Client: How can a small helical binder grip a surface that mixes greasy side chains, which favor burial, with polar and charged ones, which need water or a partner? My target is a bacterial DUF2203 domain-containing protein.

Target: METQVKYFTVAEANRTLPLVKRIVRDIINTAYEIRSKSDLLGGHYHGNPDILKMSSQINEYIKELEEIGCLYKDWNFQIGLVDFPALINDKEVYLCWRSDEKEIKFYHELTNGYSDRKPIPPEYL

Starting binder: QKKLSSDAAELILFLIINAFELLRKLKDDDDDDKEEVKELKKKMEEMKKLFDEEYKKLRLLKRKQ

The predicted pose of the binder on its target:
Amino acid sequence: METQVKYFTVAEANRTLPLVKRIVRDIINTAYEIRSKSDLLGGHYHGNPDILKMSSQINEYIKELEEIGCLYKDWNFQIGLVDFPALINDKEVYLCWRSDEKEIKFYHELTNGYSDRKPIPPEYL
Amino acid sequence: QKKLSSDAAELILFLIINAFELLRKLKDDDDDDKEEVKELKKKMEEMKKLFDEEYKKLRLLKRKQ
């Protein structure tokens, strides 16, 4: 992978959260609208132009997160999970935030996920 | 590309619809150990992995274009 990665400090990621929270809210709300519309159509969602437009909008919201430098990770579209690239002990990690959390307090290694996250050491807070 | 964006939108739609169906089945059945539910969960996890990988590829292609 040769793409330039932005690394966040914990403070920088937390300062970015108000914007990230709004984008994640828009993702989840739009996903709920897709489900509601599909139910109204009796599950016949294939090819529906409004549903396809809403799905494309979610893709655009996910790209907005990437332009900020973070990654959307909740592929159930239920609550929202965002990873922020960072360095802890000079190692690449993801700071890990779930949308019901007030602030970023956890991280995990690049190959791990939410279930394996650990508290951020106090010296990095 | 338009084609690559359409593929991501279709994957997102698939995940949303199938995640909702899984949650509905879990609510209607009290037994999480049902083989049907276990297989659906496995399918969903496989699709999430494939989507994450495919989305990374789409992102890289867009940046180089």
């Amino acid at each position: 992978m040769e793409t330039q990665v932005k690394y966040f400090t914990v403070a920088e990621a937390n300062r970015t959260l108000p914007l990230v929270k709004r984008i994640v809210r828009d993702i989840i709300n739009t996903a709920y609208e897709i489900r509601s519309k599909s139910d109204l159509l009796g599950g016949h969602y294939h090819g529906n132009p409004d549903i396809l437009k809403m799905s494309s909008q979610i893709n655009e919201y996910i790209k907005e997160l990437e332009e900020i430098g973070c990654l959307y990770k909740d592929w159930n579209f239920q609550i929202g999970l965002v990873d922020f690239p960072a360095l802890i002990n000079d190692k690449e990690v993801y700071l890990c935030w779930r949308s019901d959390e007030k602030e970023i307090k956890f991280y995990h290694e690049l190959t791990n996920g939410y279930s394996d996250r650990k508290p951020i050491p106090p010296e990095y807070l | 590309q338009k084609k690559l964006s359409s593929d991501a939108a279709e994957l997102i739609l698939f995940l949303i619809i199938n995640a909702f169906e899984l949650l509905r089945k879990l609510k209607d059945d009290d037994d999480d150990d049902k083989e049907e539910v276990k297989e659906l969960k496995k399918k969903m996890e496989e699709m999430k992995k494939l989507f994450d990988e495919e989305y990374k590829k789409l992102r890289l292609l867009k940046r180089k274009q």

Consultant: It must cover the greasy groups without stranding the polar ones. Every structure and outcome here is computed, and none is measured. The starting binder has no reliable predicted pose, and each step mutates the best design so far.

Client: Do S5→G and A9→M in helix 1, with F51→Y in helix 2, gain affinity?

Consultant: No, predicted affinity falls, so the start stays. Neither version docks convincingly, leaving no contacts to explain why.

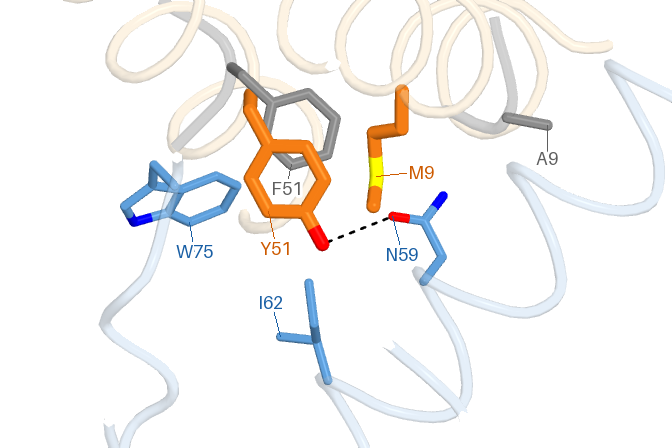
F51→Y and A9→M near target N59, I62 and W75, with the old binder overlaid on the new pose: old side chains gray, new orange, target blue. These views use one predicted model apiece and draw its polar contacts as dashes; some don't hold up in repeat predictions, and the text doesn't count them.

Client: What's the binding outcome of S5→E, I16→V and A19→T in helix 1?

Consultant: A predicted improvement, and all three carry forward. A credible pose appears: E5 forms a salt bridge with target K63, V16 nestles against target A31, I34, R35 and F77, and T19 meets target N76. Charge pairing and nonpolar burial may both contribute.

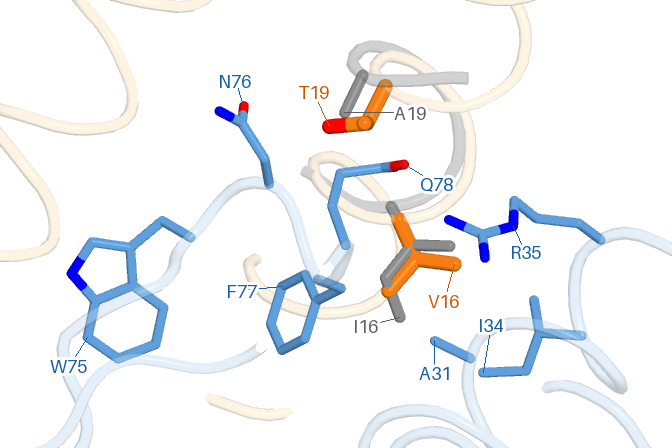
I16→V and A19→T near target A31, I34, R35, W75, N76 and F77.

Client: Does F51→I in helix 2 help or hurt?

Consultant: It helps in the model and is kept. Both side chains lie against target W75. Binder R59 gains contact with target E66, while binder A9 loses a backbone hydrogen bond to target S55. The smaller residue may let the helix settle differently.

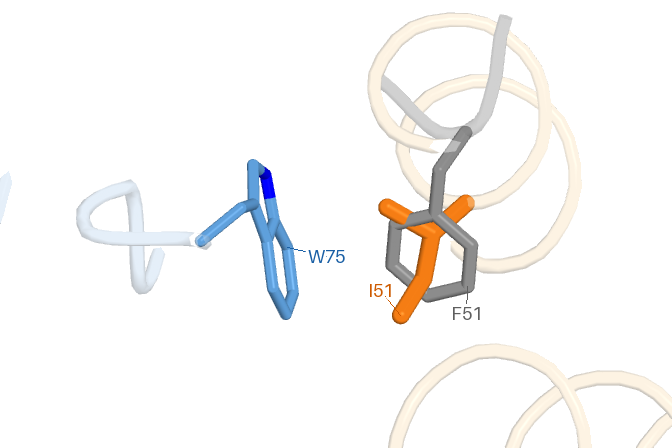
F51→I beside target W75.

Client: Are I12→F, L15→F and V16→F in helix 1 enhancing, neutral or detrimental?

Consultant: Strongly detrimental to predicted binding. The old residues together cover target A31, I34, I58, W75 and F77, among others; with three rings, no dependable pose remains. Crowding is a plausible cause.

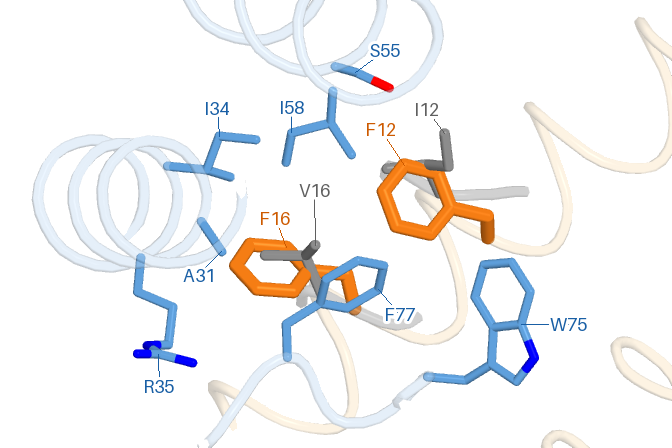
V16→F and I12→F near target A31, I34, I58, W75 and F77.

Client: Does R63→Q in helix 2 raise affinity?

Consultant: No, predicted affinity is about unchanged, so arginine stays. It rests on target T3, whereas glutamine only grazes the target's first three residues. That peripheral contact seems to matter little.

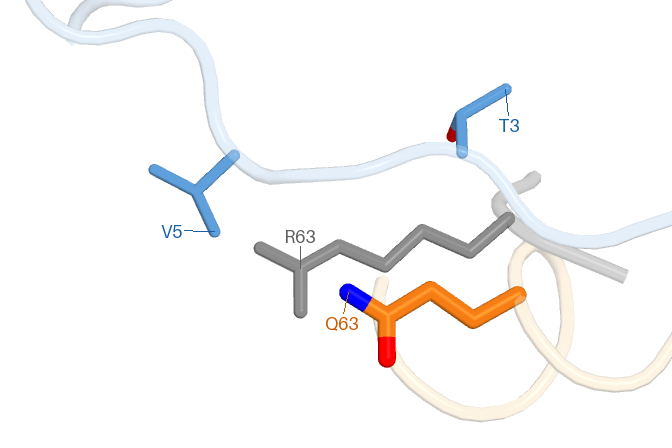
R63→Q near target T3 and V5.

Client: What comes of A9→I in helix 1?

Consultant: Better predicted binding, and we keep it. Alanine scarcely reaches target S55, S56 and N59; isoleucine sits against all three, with a backbone hydrogen bond to S55. Filling that space apparently outweighs binder L15 losing contact with target W75.

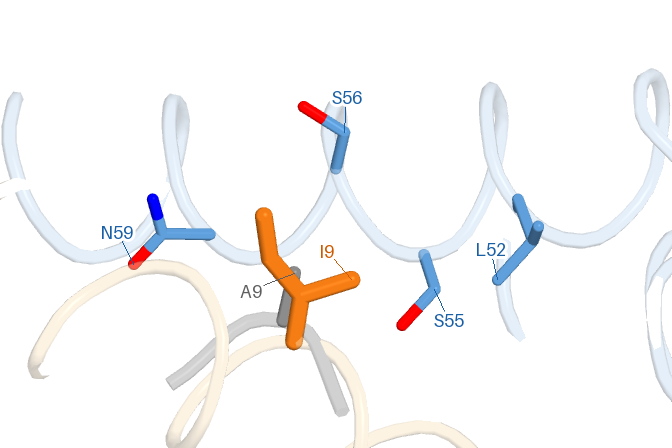
A9→I near target L52, S55, S56 and N59.

Client: Does D52→E in helix 2 help or hurt?

Consultant: Neither, by prediction, so aspartate stays. Both acids form a salt bridge with target K73 and a hydrogen bond to target W75, suggesting that either length serves.

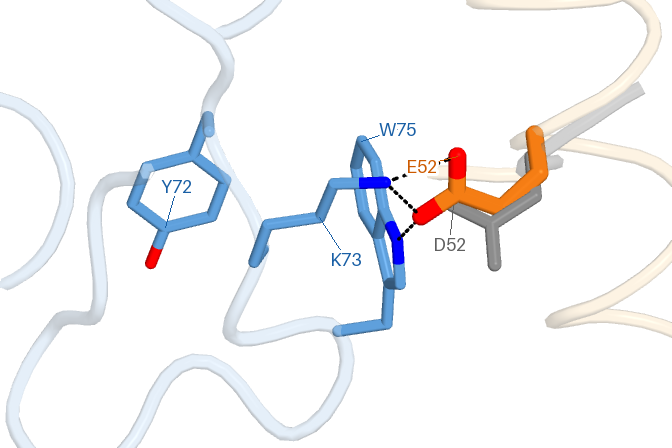
D52→E near target Y72, K73 and W75.

Client: How would you classify I9→T in helix 1, I51→M in helix 2 and Q65→L at the tail?

Consultant: Strongly detrimental in the model. T9 retains target S55 and S56 but loses N59, M51 still meets target W75, and the previously free position 65 brushes target M1. Binder T19 even gains hydrogen bonds. A less greasy position 9 may cost something, but these contacts hardly explain so large a drop.

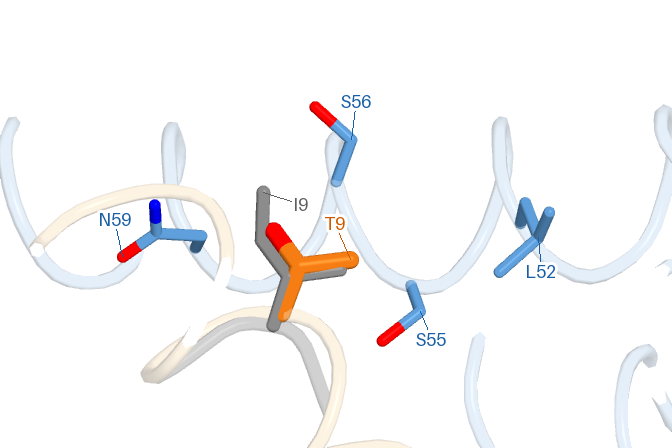
I9→T near target L52, S55, S56 and N59.

Client: Is L58→R in helix 2 a gain-of-affinity mutation?

Consultant: No, it reduces predicted affinity. Leucine has no stable target contact at this stage, while arginine presses against target K63. The two positive charges probably repel.

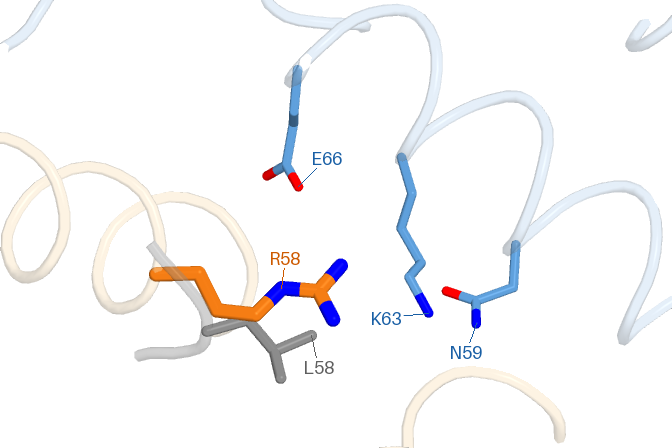
L58→R near target N59, K63 and E66.

Client: What's the outcome of L13→I, I17→L and R24→K in helix 1?

Consultant: A predicted reduction. Positions 13 and 17 keep target Y45, I51 and I34 between them and add neighbors, and K24 skims target D39 where arginine had no steady partner. However, binder I9 loses packing against target S55 and N59. Altered branching may shift the helix.

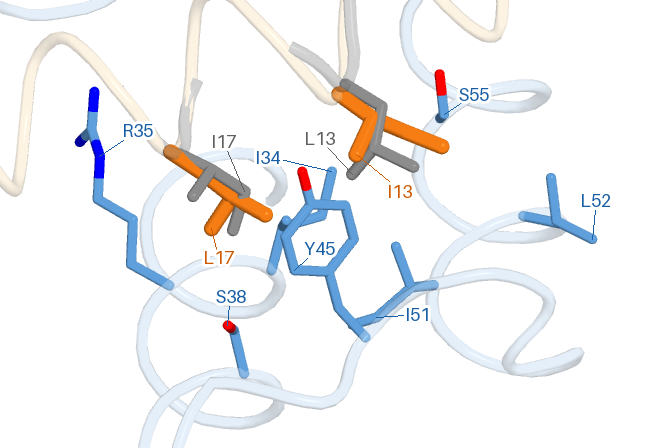
L13→I and I17→L near target I34, R35, S38, Y45, I51, L52 and S55.

Client: Does A8→I in helix 1 help or hurt?

Consultant: It helps predicted binding and carries forward. Isoleucine lies against target N59, which alanine hardly reaches, and binder L58 now meets target K63. The extra coverage seems to outweigh lost contacts from binder I9 to N59 and binder I12 to target F77.

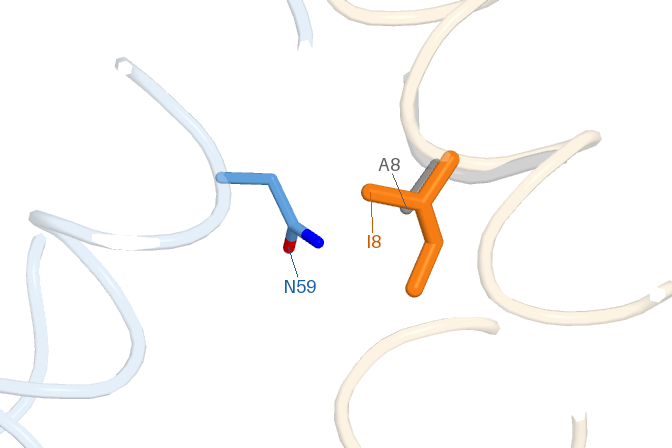
A8→I beside target N59.

Client: How does V16→I in helix 1 classify?

Consultant: Neutral in the model, so valine stays. Both touch target A31, I34 and F77, and a new salt bridge from binder K62 to target E67 brings no clear benefit. The pocket evidently tolerates another carbon, so I wouldn't credit the earlier gain to valine alone.

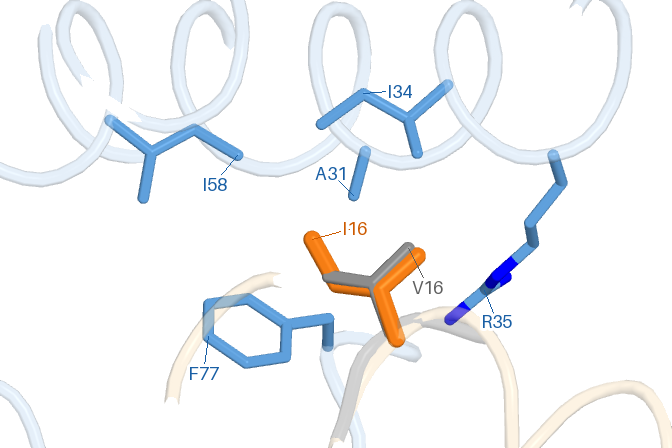
V16→I near target A31, I34, R35, I58 and F77.

Client: Do E5→D and L15→I in helix 1, with R59→E in helix 2, raise affinity?

Consultant: No, predicted affinity drops. D5 keeps the bridge to target K63 but loses a hydrogen bond to target N59, and I15 draws back from target W75. Binder E59 gives up arginine's salt bridge to target E66. Any of these losses could contribute.

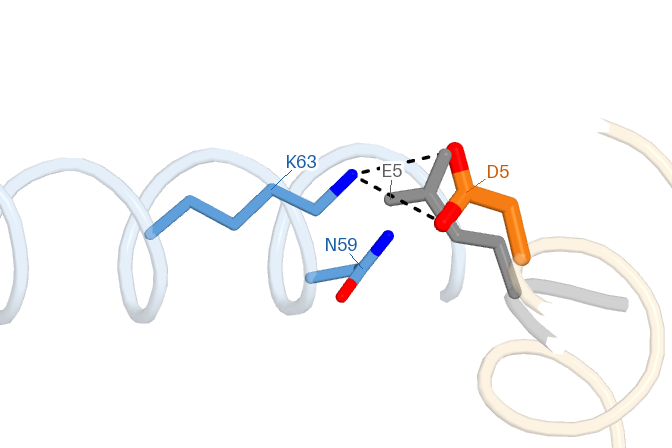
E5→D near target N59 and K63.

Client: What follows from E5→W and I12→V in helix 1, plus R59→N in helix 2?

Consultant: A large predicted reduction. The salt bridges to target K63 and E66 both vanish, and tryptophan finds no steady partner. V12 retains target I58 but no longer reaches S55 or N59. Lost charge pairing and thinner packing probably add up.

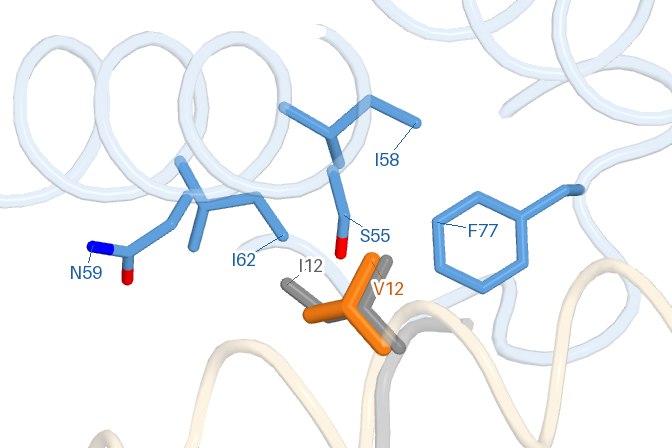
I12→V near target S55, I58, N59, I62 and F77.

Client: Do V16→Y and F20→W in helix 1, with R63→K in helix 2, help or hurt?

Consultant: They hurt badly in the model, which no longer finds a trustworthy pose. Beforehand, V16 occupies its pocket, F20 leans on target R35 and R63 pairs with target E2. Both designs with a ring at 16 lose their pose, suggesting a size limit, though neither isolates it.

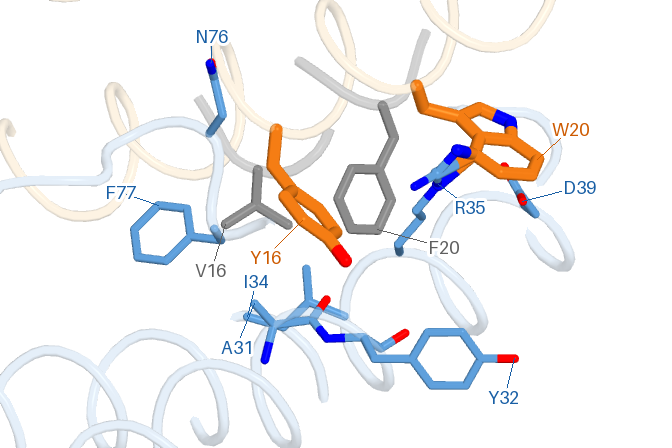
V16→Y and F20→W near target A31, I34, R35, D39, N76 and F77.

Client: How would you classify K48→W, D52→S and Y55→V in helix 2?

Consultant: Strongly detrimental to predicted binding, and the pose shifts. W48 contacts target K73, W75 and F77 but loses lysine's hydrogen bond to target N76. S52 gives up the bonds to K73 and W75, and V55 loses tyrosine's hold on target N59, I62 and W75. The new contacts apparently cannot replace that network.

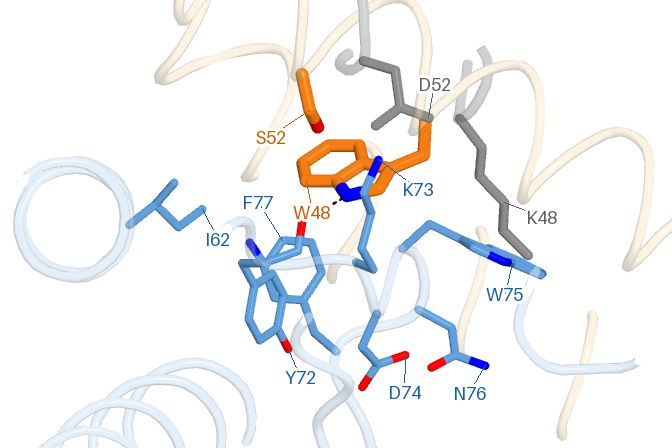
K48→W and D52→S near target Y72, K73, W75, N76 and F77.

Client: Is I12→L in helix 1 a gain-of-affinity mutation?

Consultant: No, predicted affinity barely moves, so isoleucine stays. Leucine keeps target I58 and N59 and trades S55 for W75, seemingly an even exchange.

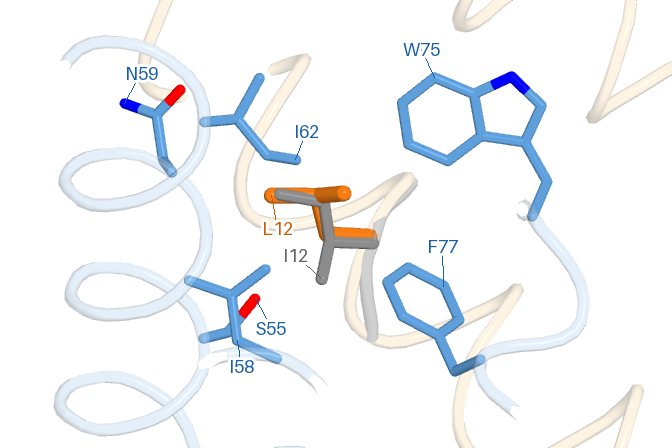
I12→L near target S55, I58, N59, I62, W75 and F77.

Client: Which design comes out best overall?

Consultant: The one carrying S5→E, A8→I, A9→I, I16→V, A19→T and F51→I. It has a confident modelled interface and far better predicted binding than the start.

Final binder: QKKLESDIIELILFLVINTFELLRKLKDDDDDDKEEVKELKKKMEEMKKLIDEEYKKLRLLKRKQ

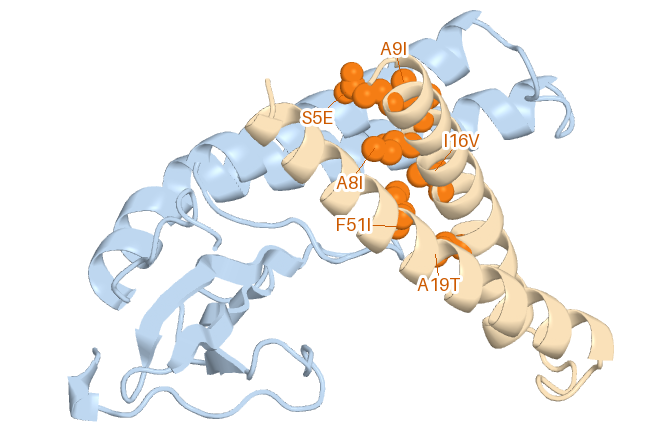
The final complex, target pale blue and binder pale orange, with side chains that differ from the start as orange spheres.

Client: So what does this target want from a binder?

Consultant: The predictions favor an aliphatic face on helix 1: isoleucines at 8 and 9 over target S55, S56 and N59, isoleucine or leucine at 12 against target I58, and valine or isoleucine at 16 against target A31, I34 and F77. Binder L13 and I17 cover target Y45. On helix 2, they favor isoleucine at 51 and either acid at 52 beside target W75 and K73.

The best design also retains binder K48 and Y55 around target W75, and pairs binder E5 with target K63 and binder R59 with target E66, though these are only tested in groups. The predictions argue against a positive charge at 58 and, more tentatively, against rings at 12, 15 and 16 or stripping away those polar partners.